User: The target is prefoldin subunit 1 from Verticillium. Where does this 72-residue minibinder sit on it?

Target sequence: MSIPNQALEKLMREIEGQAIAAQQQIGQARSQTASKQREMRMLRLTLDEVSGLPRGSKVFEGVGKMFVALPTPKLTEKLDTQIKDKENEVEKLGQKLHYLETTFKNSRQAIDQMLKSQGA

Starting binder: RRRIRLRRDGREVAVADADDDDELLEIVARLILRIVDGDEPGIYRILVDDDVVLVVFKFPDGEYILVERRRQ

The two are predicted to dock like this:
Amino acid sequence: MSIPNQALEKLMREIEGQAIAAQQQIGQARSQTASKQREMRMLRLTLDEVSGLPRGSKVFEGVGKMFVALPTPKLTEKLDTQIKDKENEVEKLGQKLHYLETTFKNSRQAIDQMLKSQGA
Amino acid sequence: RRRIRLRRDGREVAVADADDDDELLEIVARLILRIVDGDEPGIYRILVDDDVVLVVFKFPDGEYILVERRRQ
Repeated sequence: MSIPNQALEKLMREIEGQAIAAQQQIGQARSQTASKQREMRMLRLTLDEVSGLPRGSKVFEGVGKMFVALPTPKLTEKLDTQIKDKENEVEKLGQKLHYLETTFKNSRQAIDQMLKSQGA
Repeated sequence: RRRIRLRRDGREVAVADADDDDELLEIVARLILRIVDGDEPGIYRILVDDDVVLVVFKFPDGEYILVERRRQ
């Protein structure tokens, strides 16, 4: 094995490592995106329900066995803020996914080209 | 006799009957605790005689919003 072949093998291992890491991160980012989108759907449905409540309806916010009354305008403001925060998180995840998917595609193409050069 | 139903995302997950108002309140309280202590997120509706009396929005992180619907 010559010195140029050792350098090529090291480069291929580095590219394969990048592809594997990108693929793992794509899975994580897609899962996070789906989770954030489900949360946004719930928040929007909650906002729609709260916005249509008759006067005198009572709204409570809770965690565990503890809940407290909350004025409807404050709840609406909180829901709007949470939706906007989730939208921003999904946008950032979309940018990350684009970068990771591009990295994976380029890594696969580079490996395929290197293998074709060896086979030819 | 009053019929209590619990639905999650439109699917019926529990049914009970109450003979008086004290039993009705106990059943509704137990259903609220079941939703709060459970792991399943979703939109829960508690119905009494086919009228929705409570809606619980249960989020994946364990937070919830409970809405008492006023009768007309």

Model: The site spans two target helices and a neighbouring β-hairpin. The binder's fifth strand pairs with the hairpin through backbone hydrogen bonds, joining binder Y64, L66 and E68 to target G62, F60 and K58. Its third and fourth strands face the target helix carrying M42, T46 and E49, and its own helix meets the hairpin turn. All structures and binding effects described here are computed, not measured.

User: With that design as the baseline, what does V55E/F59Y do?

Model: Both sit on the binder's fourth strand, where V55 grazes target E49 and F59 rests on target M42 and L43. Predicted affinity stays about level, so the baseline is unchanged. Y59 keeps that packing and hydrogen-bonds to target T46, while E55 brings a negative charge near target E49. The two effects may cancel, or both may be small.

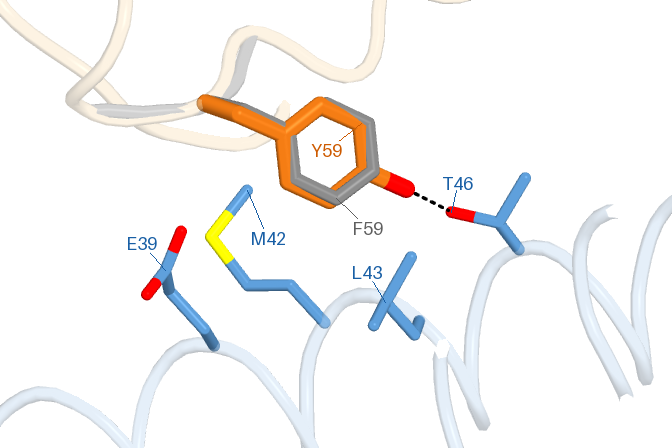
Binder F59Y near target E39, M42, L43 and T46, with the old side chain gray, the new one orange and target residues blue. Each close-up shows one of several predicted models, with close polar atoms joined by dashes; a bond that most other predictions lack is treated as absent in the text.

User: What about V36Q/R45K/L66M?

Model: Binder V36 lies against target G64 and K65, R45 forms a salt bridge with target E49, and L66 contacts target F60. By the model, this variant is about as likely to bind, and it is not kept. K45 preserves the salt bridge, while Q36 and M66 shift onto target F67. With the backbone bond at position 66 intact, these look like even trades.

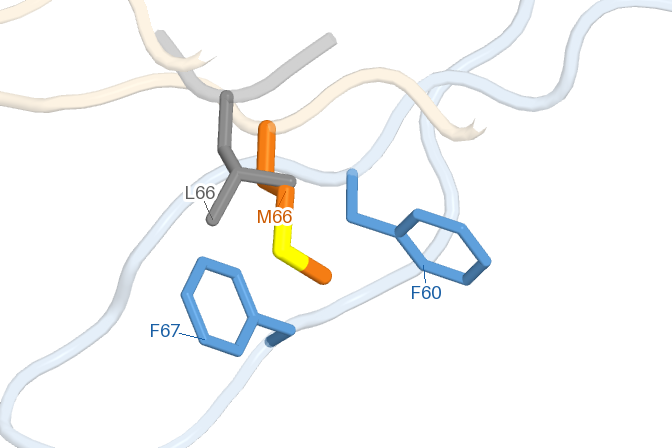
Binder L66M beside target F60 and F67.

User: And L33F/L66H/R70E?

Model: Binder L33 touches target K65, L66 pairs with target F60, and R70 meets target G56 and the backbone of R55. The combination is expected to reduce affinity. No reliable bound structure emerges, so the cause is uncertain, though a polar histidine may be a poor partner for the hairpin's phenylalanines.

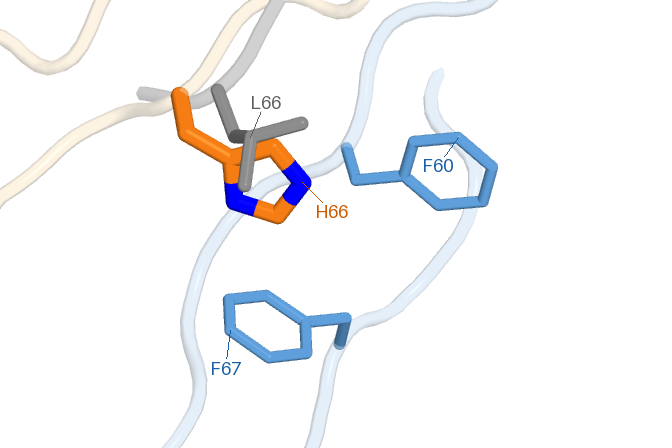
Binder L66H with target F60 and F67.

User: How does D37W/F57T/L66V fare?

Model: Binder D37 only brushes target K65, F57 covers target T46 and E49, and L66 lies on target F60. The model rates this variant less likely to bind and cannot place it with confidence. Threonine and valine are shorter than the residues they replace and may leave gaps, but the tryptophan could also contribute.

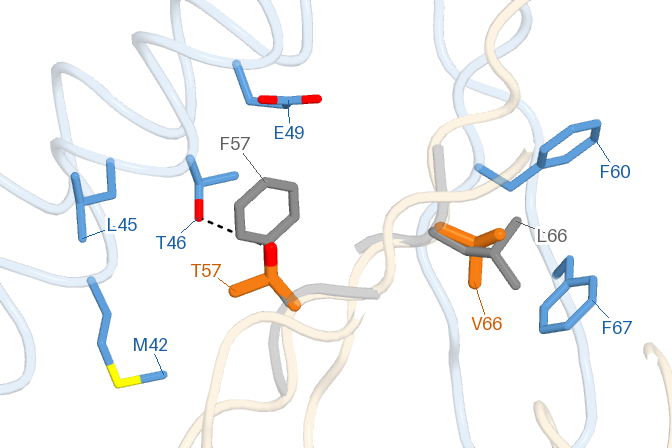
Binder L66V and F57T, with target residues including T46, E49, F60 and F67.

User: What happens with F59R/G62N?

Model: Binder F59 sits on target M42 and L43, and binder G62 lightly touches the target's hairpin turn. Affinity is expected to fall, and the bound arrangement is uncertain. A charged arginine plausibly suits that nonpolar patch poorly, although losing glycine's backbone freedom may matter too.

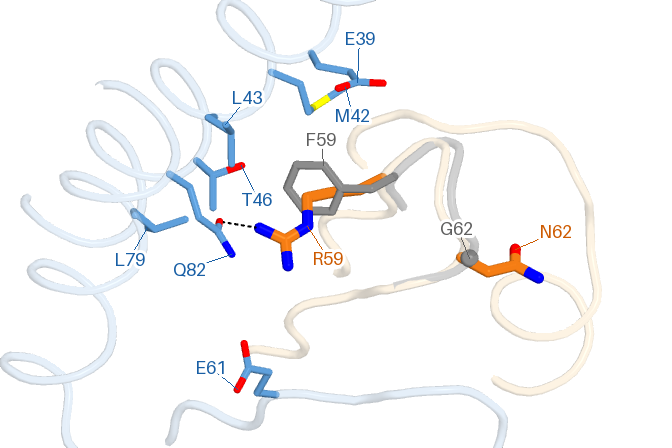
Binder F59R and G62N, with target residues including M42, L43, E61 and Q82.

User: What does L33Y/I65A do?

Model: L33, on the binder's helix, contacts target K65, while I65 reaches from the pairing strand to target L75. Binding becomes less likely, by the model. There is no dependable complex to inspect, but alanine may be too small to fill the space beside target L75.

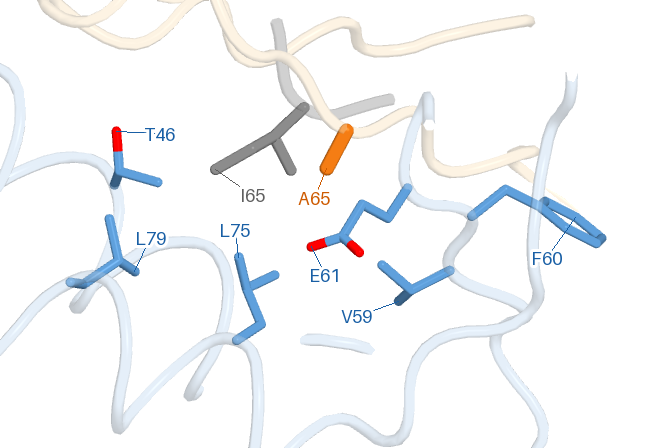
Binder I65A, with target residues including V59, E61, L75 and L79.

User: How about R7V/P60E/I65Y?

Model: Binder R7 has no lasting target contact, P60 skims target E39 from a loop, and I65 touches target L75. This variant is expected to enhance affinity greatly and becomes the baseline. E60 forms a salt bridge with target R38, despite the like charge of nearby E39. Y65 keeps target L75, adds packing against E61 and hydrogen-bonds to K78. Tyrosine seems suited to a spot that is partly nonpolar and partly charged, offering a ring to one part and a hydroxyl to the other. The credit cannot be divided among the mutations, however.

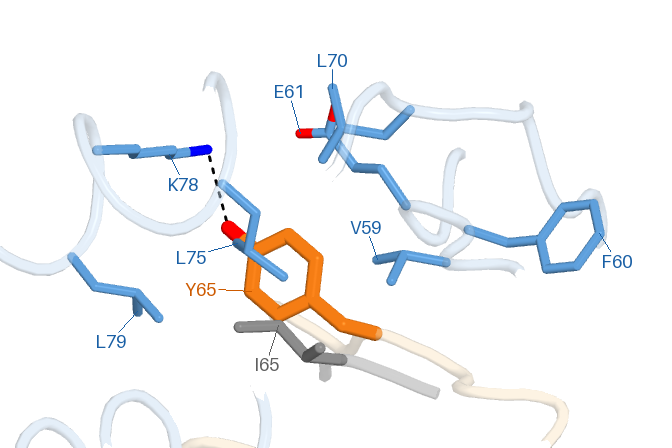
Binder I65Y, with target residues including E61, L70, L75 and K78.

User: From that baseline, what about F57W/V67I/E68D?

Model: Binder F57 lies across target M42, T46 and E49, V67 nestles against target L53 and V59, and E68 pairs with target K58. Although each mutation is chemically conservative, the model finds the variant far less likely to bind and gives no trustworthy placement. The larger side chains at 57 and 67 may crowd a close fit.

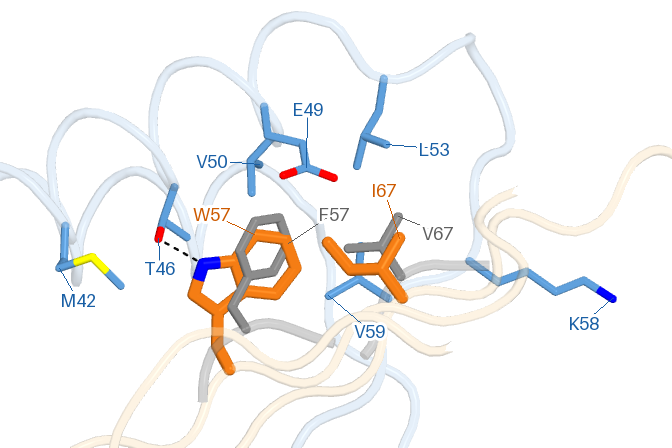
Binder F57W and V67I, with target residues including T46, E49, L53 and V59.

User: And L24A/E60P/R70P?

Model: Binder L24 makes no steady target contact, E60 bridges to target R38, and R70 engages the target loop from R55 to S57. A large reduction in affinity is expected. P60 gives up its salt bridge, and binder R69 loses one with target E49, while P70 settles against target P54, G56 and S57. Losing the charge pair at 60 may contribute, and shortening L24 might loosen the binder's own fold.

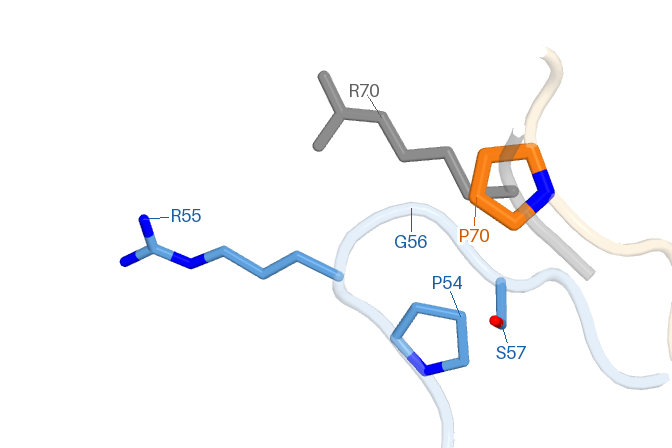
Binder R70P beside target P54, R55, G56 and S57.

User: What comes of R45F/V67W/R70K?

Model: Binder R45 pairs with the charge of target E49, V67 contacts target L53 and V59, and R70 hydrogen-bonds to the target loop. By the model, binding is much less likely, with no convincing complex. Phenylalanine cannot form the salt bridge, and tryptophan may be too bulky for valine's place.

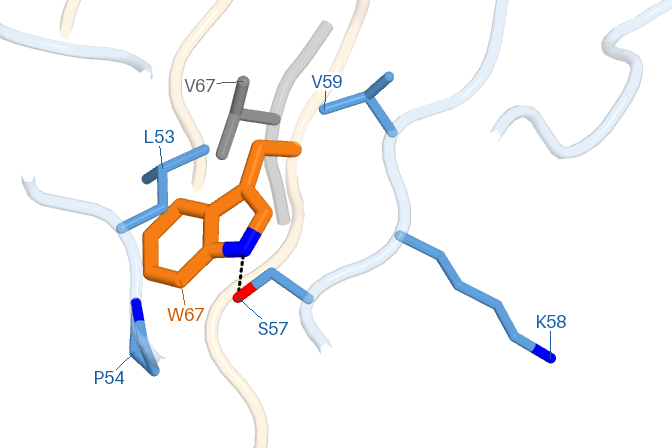
Binder V67W, with target residues including L53, P54 and V59.

User: What does V13L/R70P do?

Model: Binder V13, on the second strand, has no steady contact with the target. R70 touches target G56 and hydrogen-bonds to R55 and S57. The pair is expected to enhance affinity and is carried forward. P70 again lies against target P54, G56 and S57, and binder R69 again loses its salt bridge. Proline's rigid ring may fit this loop well, though L13 could help indirectly. This suggests that the loss with L24A/E60P/R70P owes more to its other two mutations.

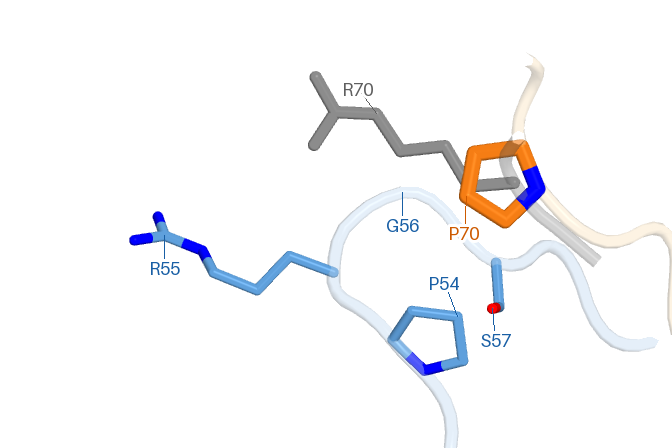
Binder R70P with the target loop of P54, R55, G56 and S57.

User: How does D37W/F59V/Y64W compare?

Model: In this baseline, binder D37 forms a salt bridge with target K65, F59 covers target M42, L43 and T46, and Y64 contacts target G62, G64 and F67. The variant is far less likely to bind, by the model. W37 loses steady contact, V59 reaches only target L43, and W64 drops the hydrogen bond to target G64. The bridge from binder E60 to target R38 also disappears. Thinner packing and lost charge pairs probably both count.

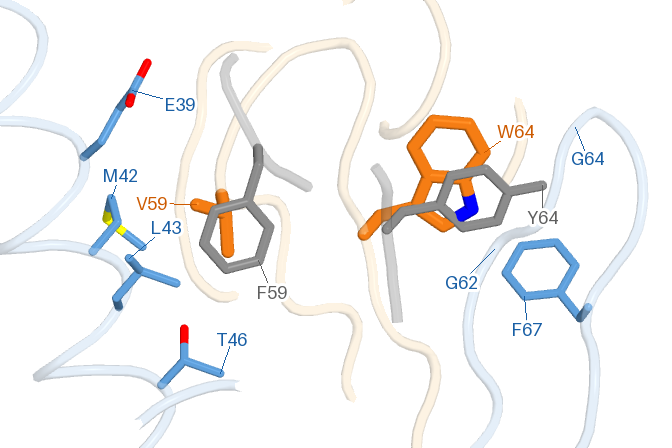
Binder Y64W and F59V, with target residues including M42, L43, G64 and F67.

User: And V55I/E60P?

Model: Binder V55 hardly reaches target E49, while E60 both rests against target R38 and pairs with its charge. The expected effect is reduced affinity. I55 makes no stable contact, and P60 only grazes target E39 and M42. Both variants that restore this proline lose ground, which supports a role for the salt bridge without isolating it.

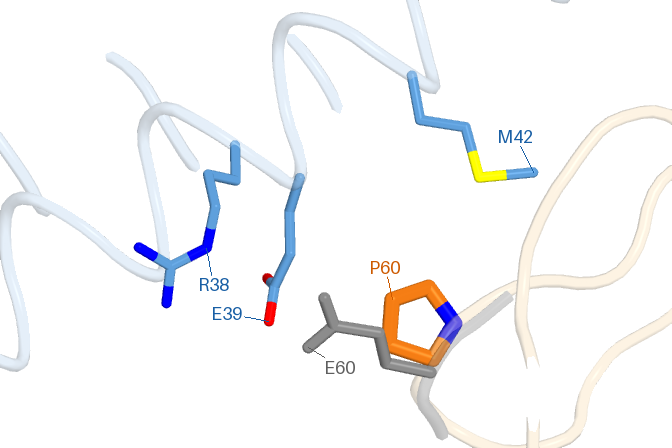
Binder E60P near target R38, E39 and M42.

User: What is the effect of I43S/V67G?

Model: Binder I43, on the third strand, touches target M42, and V67 sits against target L53 and V59. Predicted affinity drops sharply. S43 shifts to target E49, G67 scarcely reaches the hairpin, and binder F57 and F59 leave target M42 and pick up L75. Removing two nonpolar supports may let the binder's sheet slip out of place.

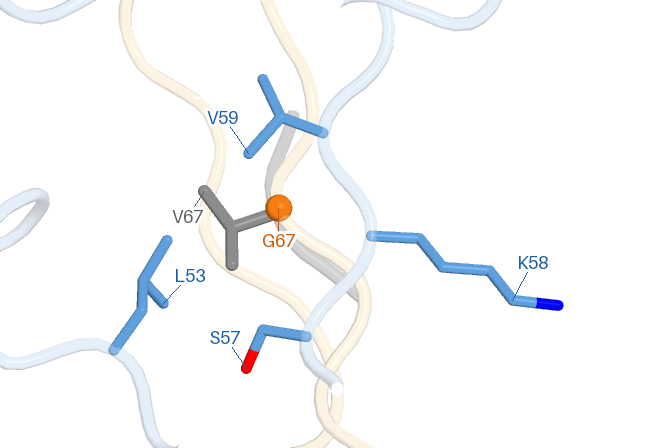
Binder V67G near target L53, S57, K58 and V59.

User: What about D37Y/E60Y/L66I?

Model: Binder D37 and E60 bridge to target K65 and R38 respectively, and L66 touches both target F60 and F67. By the model, this one is less likely to bind. The tyrosines still contact those basic residues but offer no opposite charge. I66 keeps its backbone bond, yet its side chain meets only target F67. Packing alone seems not to replace the salt bridges, though the isoleucine may share the blame.

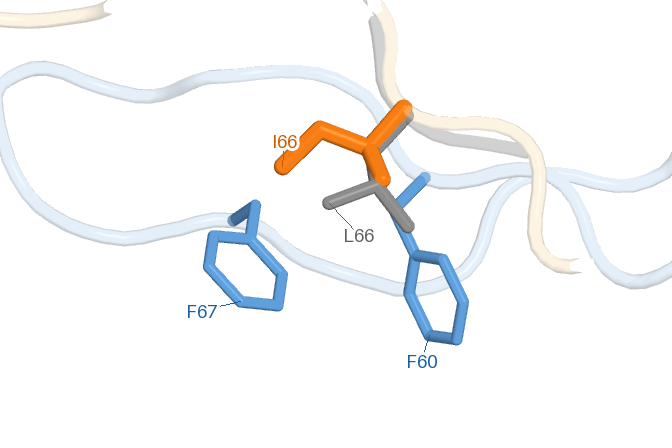
Binder L66I beside target F60 and F67.

User: How does F59H/Y64A/R69I turn out?

Model: Binder F59 covers target M42, L43 and T46, Y64 meets target G62, G64 and F67, and R69 leans on target P54. Expected affinity is essentially unchanged, and the baseline stands. H59 keeps the packing and adds a hydrogen bond to target T46. A64 retains its backbone bond and still touches target F67, and I69 stays on target P54. A flat ring may suffice at 59, while the backbone may matter more than the side chain at 64.

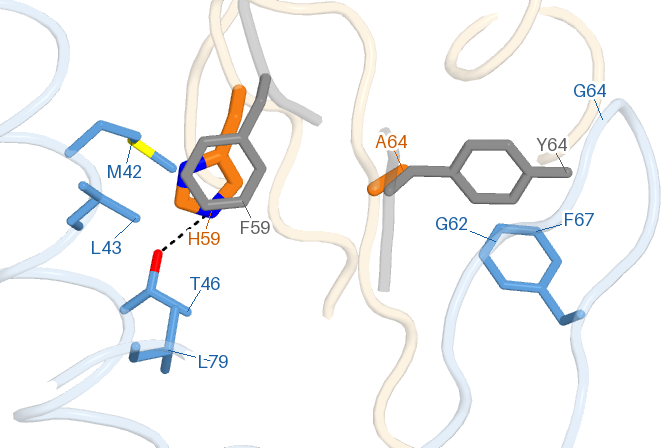
Binder Y64A and F59H, with target residues including M42, T46, G62 and F67.

User: And D20G/V36A/L54F?

Model: Binder D20, in a loop, and L54, on the fourth strand, have no lasting target contacts, while V36 only skims target G64, K65 and F67. The model finds this variant more likely to bind, and it becomes the baseline. None of the new residues steadily touches the target, and binder V67 loses contact with target V59. The contacts do not explain the gain, which might come from within the binder's own fold.

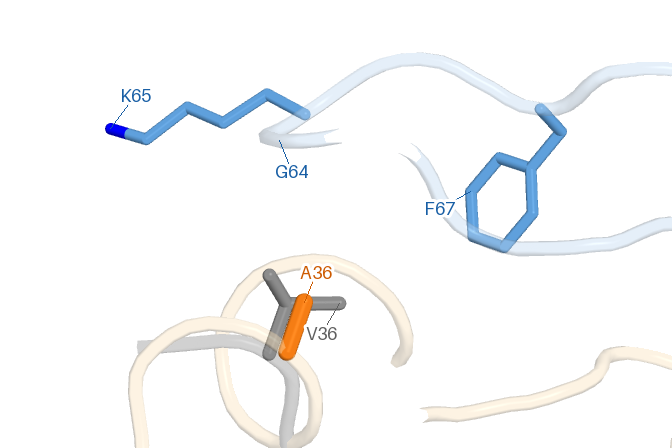
Binder V36A near target G64, K65 and F67.

User: What does G42I/Y65A do?

Model: Binder G42 brushes target M42, while Y65 lies against target E61, L70 and L75 and hydrogen-bonds to K78. These mutations are expected to reduce affinity greatly. A65 keeps only target L75, I42 makes no stable contact, and binder F59 comes away from target M42 and L43. As with the earlier alanine at 65, unfilled space is a plausible cause, though the added bulk at 42 could also displace the sheet.

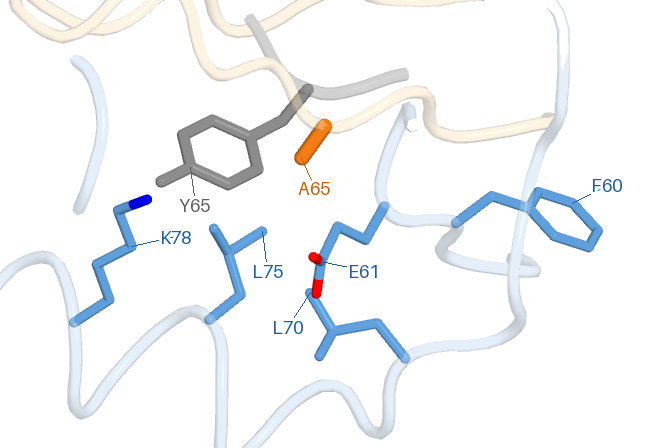
Binder Y65A, with target residues including E61, L70, L75 and K78.

User: Which design comes out best overall?

Model: It combines R7V/P60E/I65Y, V13L/R70P and D20G/V36A/L54F. By the model, it is far more likely to bind than the starting design, and its interface is predicted with confidence.

Final binder: RRRIRLVRDGRELAVADADGDDELLEIVARLILRIADGDEPGIYRILVDDDVVFVVFKFEDGEYYLVERPRQ

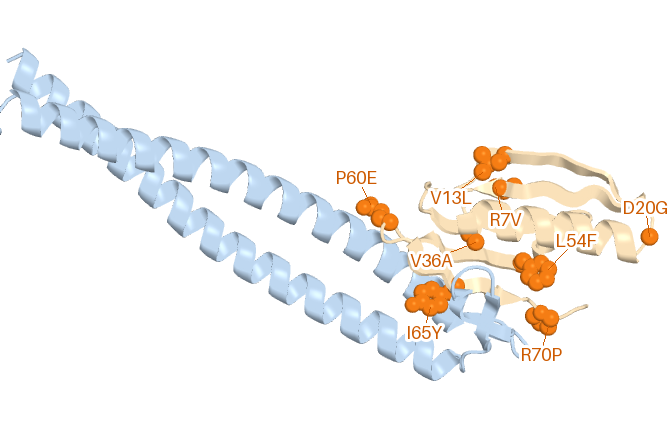
The final complex, with the target pale blue, the binder pale orange and side chains that differ from the start as orange spheres.

User: What does this target want from a binder?

Model: The predictions favor an edge strand that pairs with the target hairpin through binder positions 64, 66 and 68. Along it, they favor tyrosine at 65 reaching target L75 and K78, leucine or methionine at 66 by the hairpin's phenylalanines, and a compact valine at 67 against target L53. Proline at 70 appears to suit the adjoining loop. Facing the target helix, they favor isoleucine at 43, phenylalanine at 57 and an aromatic ring at 59. Complementary charges surround this core, with binder D37 opposite target K65, E60 opposite target R38, and arginine or lysine at 45 opposite target E49.

Because the mutations come in groups, each preference is an inference. With that caution, the predictions argue against alanine at 65, either glycine or extra bulk at 67, a small or charged residue at 59, and giving up those three salt bridges.